Student: How can a binder cover a patch rich in aromatic and aliphatic side chains while also satisfying the polar groups among them? That is the problem at this site on an SRPBCC family protein from the DPANN group.

The target sequence, possibly a single domain, is: MSEKWPITEEGSLIIRQDSPVNFKELHKSLYTWAQENKYFFNEKGYVEKSKSHGKEFTIGWEFERKVNDFIKFNIEIEIWAHSMNPIEKDPSLLKGWIEIVVDSEMEMDWQNHWETNPIFKFLRKMHIYYLKKQYFLNYAGKCWEDTYGLHALIKSKLNQFSLF

The starting 82-residue minibinder is: MSEEEFRAKLRKYIAELKEGQRIYRSLMRHHNENFPDSDERFKRLADRVDRGFDEFIRRLEEGLAEGITEEEADRIIDEYTN

The two are predicted to dock like this:
């Protein structure tokens, strides 16, 4: 019985601003964060289009951490950018409108193996609601900390790009 | 079902319970390493579950050794799972 517990409220972690960005450096910073925090990092999609007003980007990055045999953290970053144009001071930077959405969830029984094991029936009988609740709340708190940490890193990098 | 078939199924069920207990212990160990400030109620309930595994397994193993019938085994399983 795989169950997913959303950690972020839909739309609660959104960055919307007109700012310069180096997408390569952002990706590198997030990859480093993933390695330091034991996440598998994958680029789901990357679409770049040239328009009359500048470039458009649609980028999807996902982070996955199999915390133990039962708990998995999933974090997803979606980026939409438009009117992105190089700046003279630093051609590696593109300036334009950026929207970045960070969402996460905690997945329980991610291997889907435990449903057929007698442990679930036994655990249900033991009336361990408090134990189960506290166990999951502790891990949900960790997932929340990771998600907000990642969001703060993105904001920090965007600020660095703005400083030249 | 033959007596031999029943005993084989019961042994397999016991093995699955032991594997479940092993996994439970692993998950609790990981939790305790990552969240060492858990309150005493949490710790007592975690111990109660582990002792429940021990008792459930022990009753089935003793039953198997003493010639338990399928009906008797089903009653034990029902006691611990319903």
């Amino acid at each position: 019985m795989s169950e997913k517990w959303p950690i972020t409220e839909e739309g609660s972690l959104i960055i919307r601003q007109d700012s310069p960005v180096n997408f390569k450096e952002l990706h590198k910073s997030l990859y480093t964060w993933a390695q330091e925090n034991k996440y598998f990092f994958n680029e789901k999609g990357y679409v770049e289009k040239s328009k009359s007003h500048g470039k458009e980007f649609t980028i999807g990055w996902e982070f996955e951490r199999k915390v133990n045999d039962f708990i998995k953290f999933n974090i997803e970053i979606e980026i939409w950018a438009h009117s992105m144009n190089p700046i003279e001071k630093d051609p590696s930077l593109l300036k334009g409108w950026i929207e970045i959405v960070v969402d996460s969830e905690m997945e329980m029984d991610w291997q889907n193996h435990w449903e057929t094991n007698p442990i679930f029936k036994f655990l249900r009988k033991m009336h361990i609601y408090y134990l189960k609740k506290q166990y999951f709340l502790n891990y949900a708190g960790k997932c929340w900390e990771d998600t907000y940490g990642l969001h703060a890193l993105i904001k920090s990098k965007l600020n660095q790009f703005s400083l030249f | 079902m033959s007596e031999e078939e029943f005993r084989a199924k019961l042994r397999k069920y016991i093995a699955e319970l032991k594997e479940g207990q092993r996994i439970y212990r692993s998950l609790m160990r990981h939790h305790n390493e990552n969240f060492p400030d858990s309150d005493e109620r949490f710790k007592r309930l975690a111990d109660r579950v582990d002792r429940g595994f021990d008792e459930f397994i022990r009753r089935l193993e003793e039953g198997l050794a003493e010639g338990i019938t399928e009906e008797e085994a089903d009653r034990i399983i029902d006691e611990y799972t319903n």

Tutor: All structures and outcomes here are model predictions, untested by experiment. Each trial mutates the template, meaning the best binder so far.

Student: The first trial is Y13→K + F35→V. Binder Y13 rests on target P118, and loop residue F35 on target N138 and Y139. What happens?

Tutor: It comes out far behind in the prediction, with no reliable placement on the target. Losing aromatic surface may be responsible, at either position.

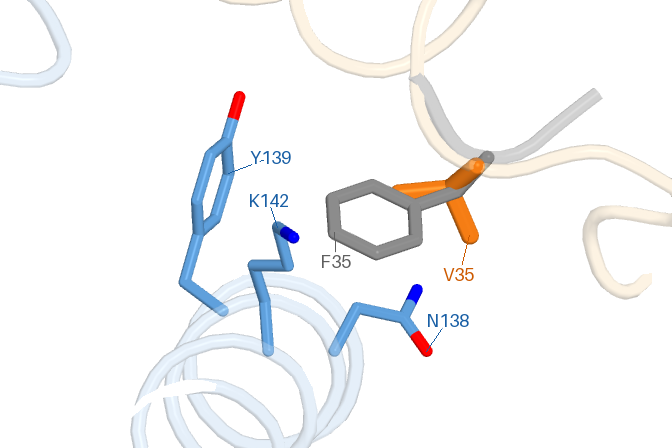
F35→V overlaid on the template's pose near target N138 and Y139, with the old side chain gray, the new one orange and target residues blue. Throughout, dashed lines are the polar contacts of just the one model drawn; the text goes by what most predictions agree on, which may be fewer bonds.

Student: And G20→F + L27→F, in helix 1? G20 grazes target I119, while L27 meets target N68, F70 and W114, its backbone hydrogen-bonding to Y135.

Tutor: This underperforms badly in silico, and its pose is uncertain. Two added rings may crowd the helix face.

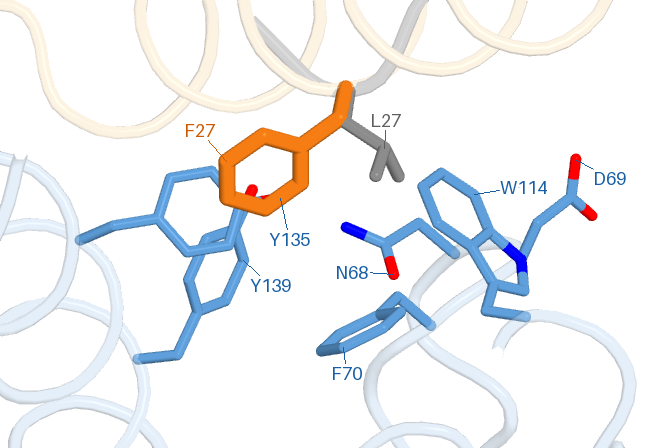
L27→F overlaid on the template's pose near target N68, F70 and W114.

Student: What about M28→R + H30→D? M28 touches target Y135. H30 sits against target V67, N68 and Y139, hydrogen-bonding to Y139 and the V67 backbone.

Tutor: The pair comes out behind in the prediction. Without a trustworthy pose, contacts cannot show whether either new charge is responsible.

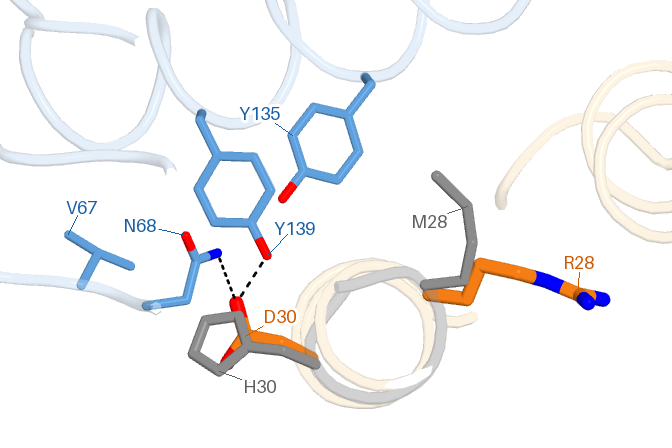
M28→R + H30→D beside target V67, N68, Y135 and Y139.

Student: In E16→V + R41→H, the old residues touch target P118 and Y130, respectively. How does that fare?

Tutor: It falls far behind in the prediction and has no dependable pose. Shorter side chains might fail to reach those partners.

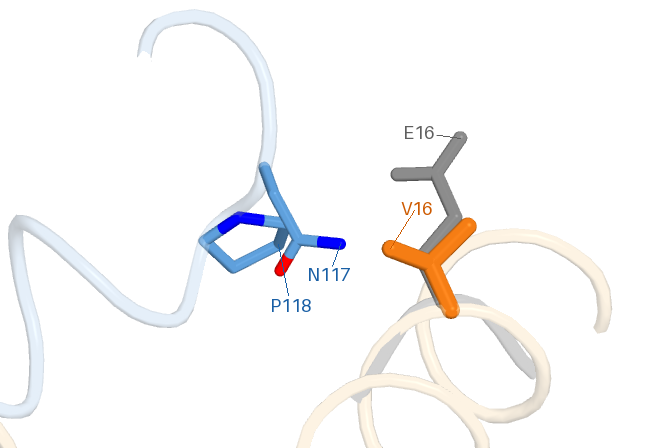
E16→V overlaid on the template's pose near target N117 and P118.

Student: How about L27→I + H30→D, where both old residues lie against target N68?

Tutor: This comes out ahead in the prediction and becomes the template. I27 keeps leucine's contacts and adds packing against target D69 and Y135. D30 gives up target V67 but hydrogen-bonds to N68 and Y139. Isoleucine's branching may fit better, while a carboxylate suits those hydrogen-bond donors. Since H30→D also appears in a losing pair, its value may depend on context.

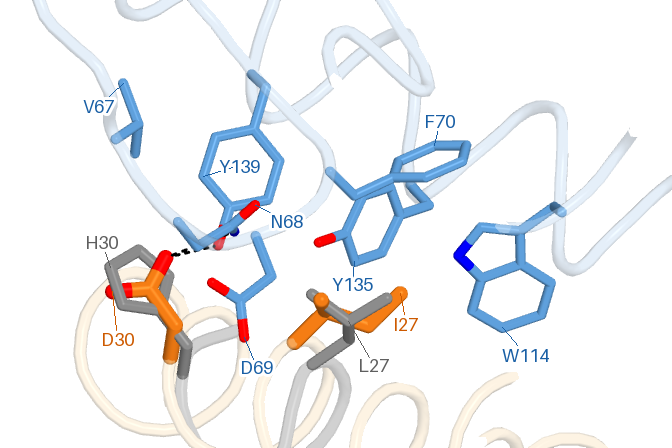
L27→I + H30→D among target N68, D69, Y135 and Y139.

Student: Next is F35→H + F42→Y. F35 now touches target N138, Y139 and K142, and F42, in helix 2, meets target L131, Q134 and Y135.

Tutor: It underperforms heavily in silico, leaving the pose unresolved. Both replacements are more polar, so an aromatic ring alone may not suffice.

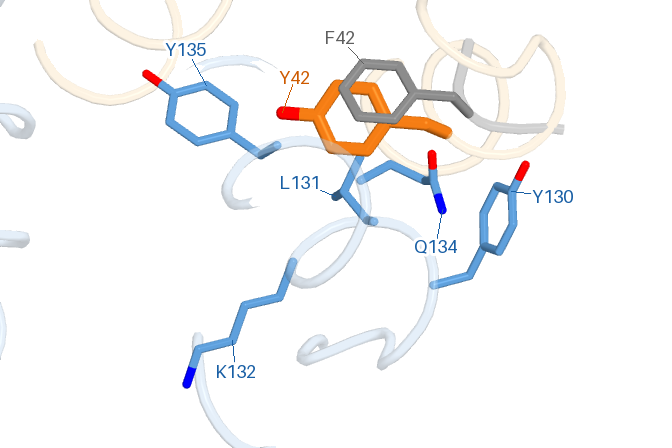
F42→Y overlaid on the template's pose near target L131, Q134 and Y135.

Student: What of F42→G + E79→Q? That changes the same phenylalanine and a helix 3 glutamate whose backbone hydrogen-bonds to target K125.

Tutor: The prediction puts it far behind. G42 only brushes target Q134, Q79 only brushes target K125, and binder I27 loses its backbone bond to target Y135. Removing the ring probably leaves a gap.

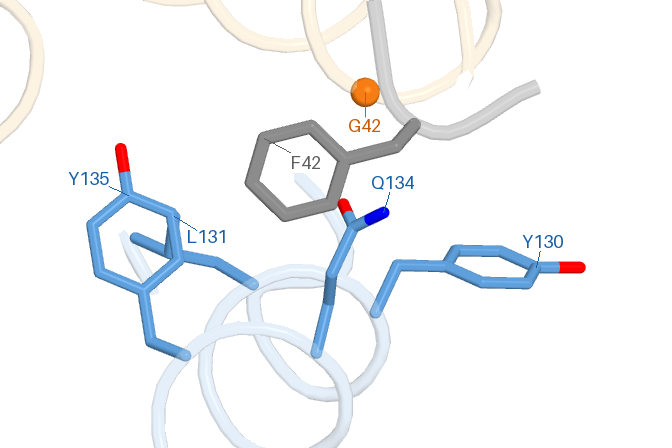
F42→G beside target Y130, L131, Q134 and Y135.

Student: And R41→M + L45→Q? Both old residues lean on target Y130 from helix 2.

Tutor: This outperforms the template in silico and replaces it. M41 retains target Y130 and Q45 meets target L131, although binder F35 loses target K142. Flexible, uncharged methionine may suit the tyrosine ring, and glutamine a partly exposed edge, but their effects are not separated.

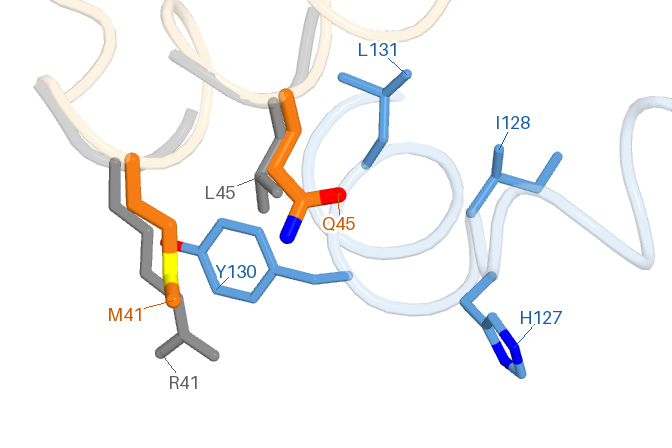
R41→M + L45→Q near target I128, Y130 and L131.

Student: Then comes M41→I + F42→L, at the neighbors covering target Y130, L131, Q134 and Y135.

Tutor: It lands far behind in the prediction. I41 has no lasting contact, and L42 keeps target L131 and Q134 but misses Y135. Both remain hydrophobic, so reach and shape seem to matter.

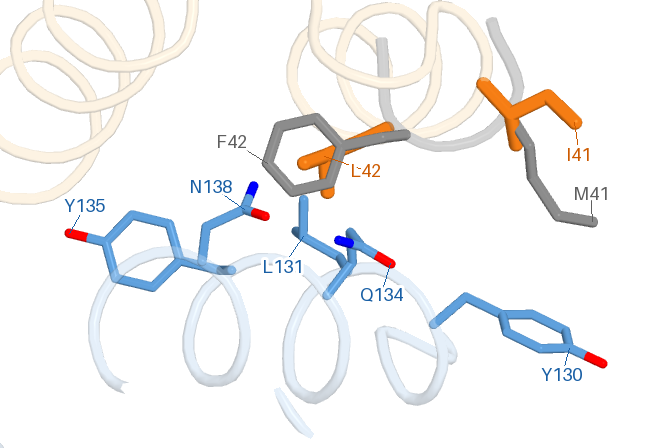
M41→I + F42→L beside target Y130, L131, Q134 and Y135.

Student: What about I27→V + D30→H? I27 contacts target N68, D69, F70 and Y135, and D30 hydrogen-bonds to target N68 and Y139.

Tutor: That underperforms in silico. Histidine recovers its original contacts, but V27 keeps only target D69 and F70. Valine may be too small, though losing the aspartate could also contribute.

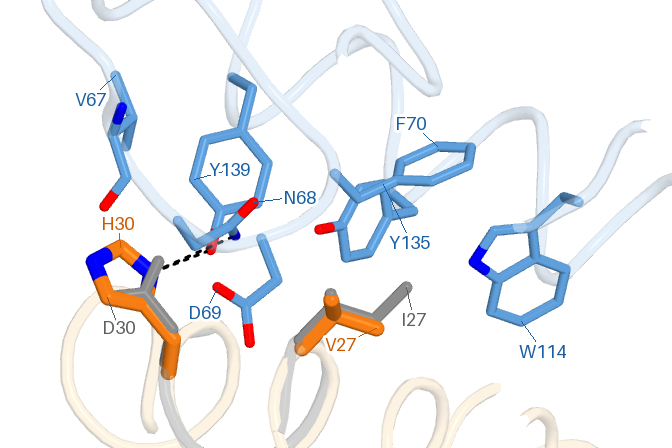
I27→V + D30→H among target N68, D69, F70 and Y139.

Student: And D30→S + F42→Q, changing that aspartate and the ring against target L131, Q134 and Y135?

Tutor: It comes out far behind in the prediction, without a credible pose. Serine may be too short for the hydrogen bonds, or glutamine too polar for the ring's place.

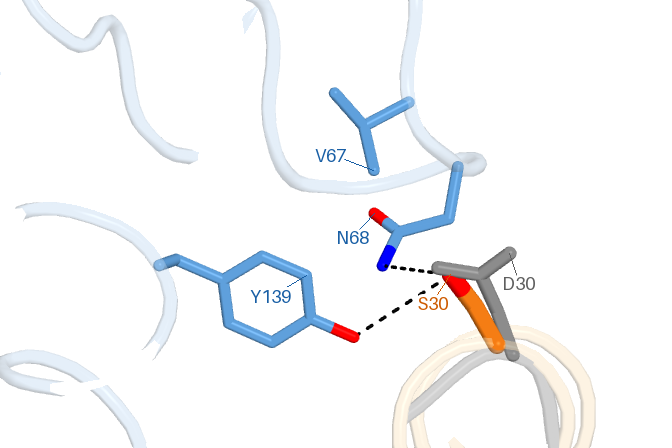
D30→S near target V67, N68 and Y139.

Student: How does Y13→Q + H31→K do? Y13 touches target P118. H31 packs against target Y135 and Y139, hydrogen-bonding to N138 and, through its backbone, Y139.

Tutor: It underperforms by a wide margin in silico, and its placement is unclear. Flexible chains may be poor substitutes for these flat rings.

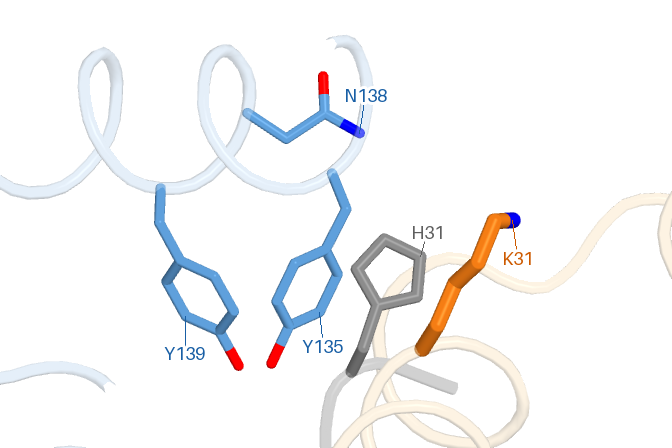
H31→K beside target Y135, N138 and Y139.

Student: And Y13→W + D30→S? The old residues contact target P118 and the N68/Y139 pair, respectively.

Tutor: This too is far behind in the prediction, with no reliable pose. Both serine trials fare poorly, which casts suspicion on D30→S, but neither isolates it.

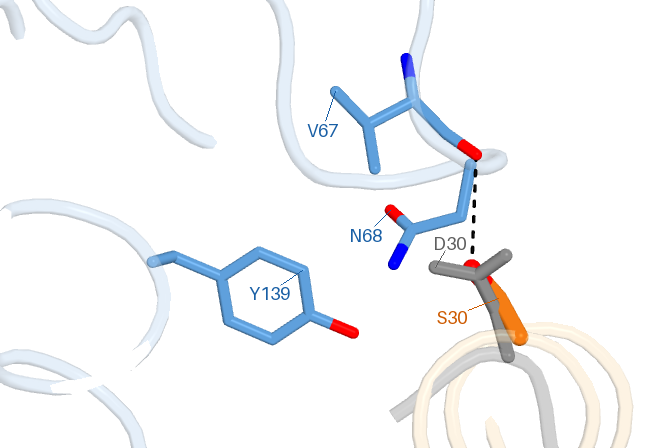
D30→S with target V67, N68 and Y139.

Student: What about S38→A + F53→M? Loop residue S38 grazes target N138, and F53, in helix 2, now lies against target F122 and L123.

Tutor: It comes out ahead in the prediction and is the new template. A38 makes no persistent contact, while M53 packs against target I119 and F122. Methionine may adapt better to this hydrophobic patch, though alanine could help through the loop's shape.

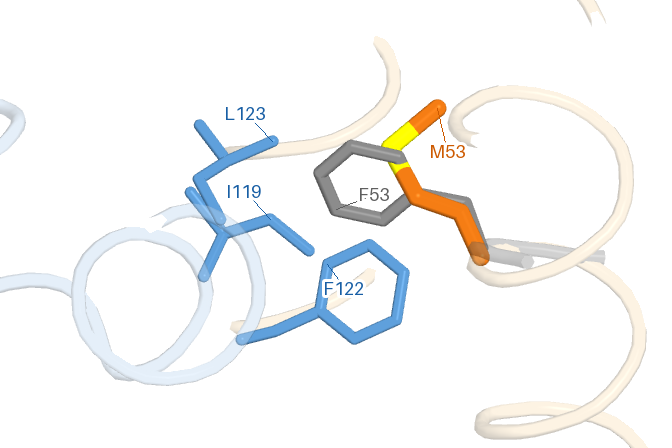
F53→M near target I119, F122 and L123.

Student: Next is G52→V + T81→W. G52 skims target F122, and T81, in helix 3, touches target K121.

Tutor: The variant underperforms in silico. V52 reaches target F122 and M126, and W81 adds target F122 and a backbone bond to K125. However, binder M53 loses target F122, and binder R48 loses its bond to the target M126 backbone. The added bulk may displace useful contacts.

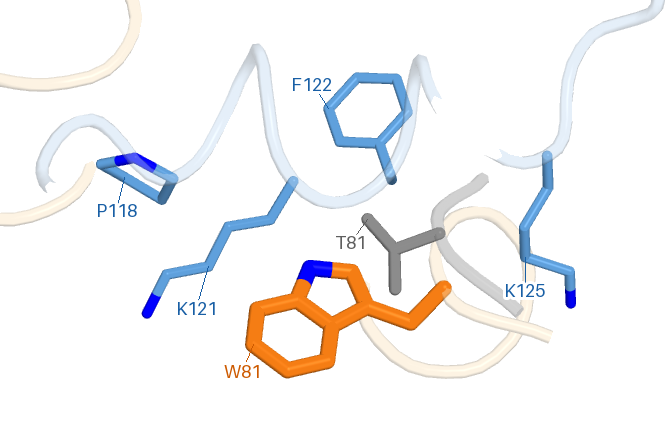
T81→W beside target K121, F122 and K125.

Student: And M41→R + A46→L? M41 rests on target Y130, while A46 hardly reaches target L131.

Tutor: The prediction leaves it far behind. L46 packs against target L131, but R41 has no stable contact and binder I27 loses its backbone bond to target Y135. Arginine does touch Y130 in the starting design, so the larger leucine may be shifting the interface.

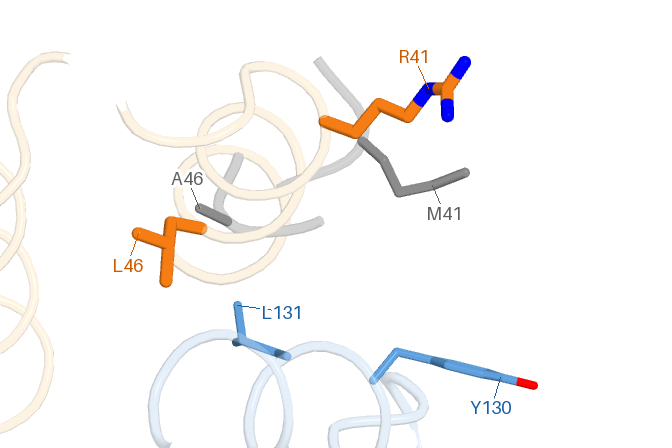
M41→R + A46→L near target Y130 and L131.

Student: Which design is best overall?

Tutor: The template carrying L27→I + H30→D + S38→A + R41→M + L45→Q + F53→M. It comes out far ahead of the start in the prediction, with a confidently modelled interface.

Its sequence is: MSEEEFRAKLRKYIAELKEGQRIYRSIMRDHNENFPDADEMFKRQADRVDRGMDEFIRRLEEGLAEGITEEEADRIIDEYTN

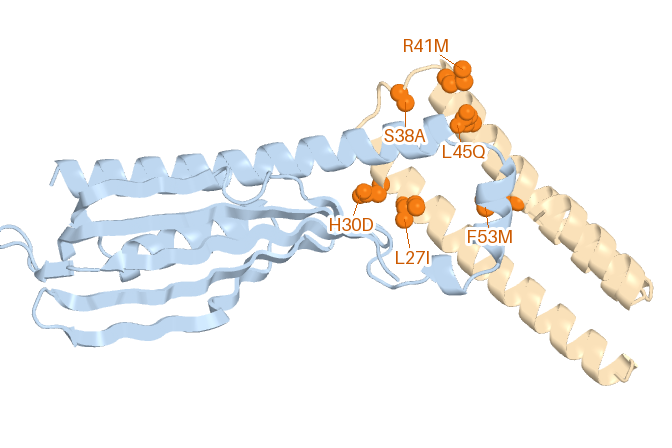
The final complex, with the target pale blue, the binder pale orange and side chains that differ from the start as orange spheres.

Student: So what does this target want from a binder?

Tutor: Mutations come in pairs here, so individual preferences are inferences. On helix 1, the predictions favor branched, hydrophobic I27 against target F70 and Y135, and a carboxylate at 30 bonding to target N68 and Y139. They also favor keeping the binder's rings: Y13 on target P118, and H31 and F35 around target N138 and Y139.

On helix 2, they favor phenylalanine at 42 against target L131, Q134 and Y135, and polar Q45 bonding to the target L131 backbone. Flexible methionines suit position 41, on target Y130, and position 53, on target I119 and F122.

The predictions argue against replacing F42, putting valine or phenylalanine at 27 or serine at 30, and adding bulk that gains new contacts at the expense of established ones.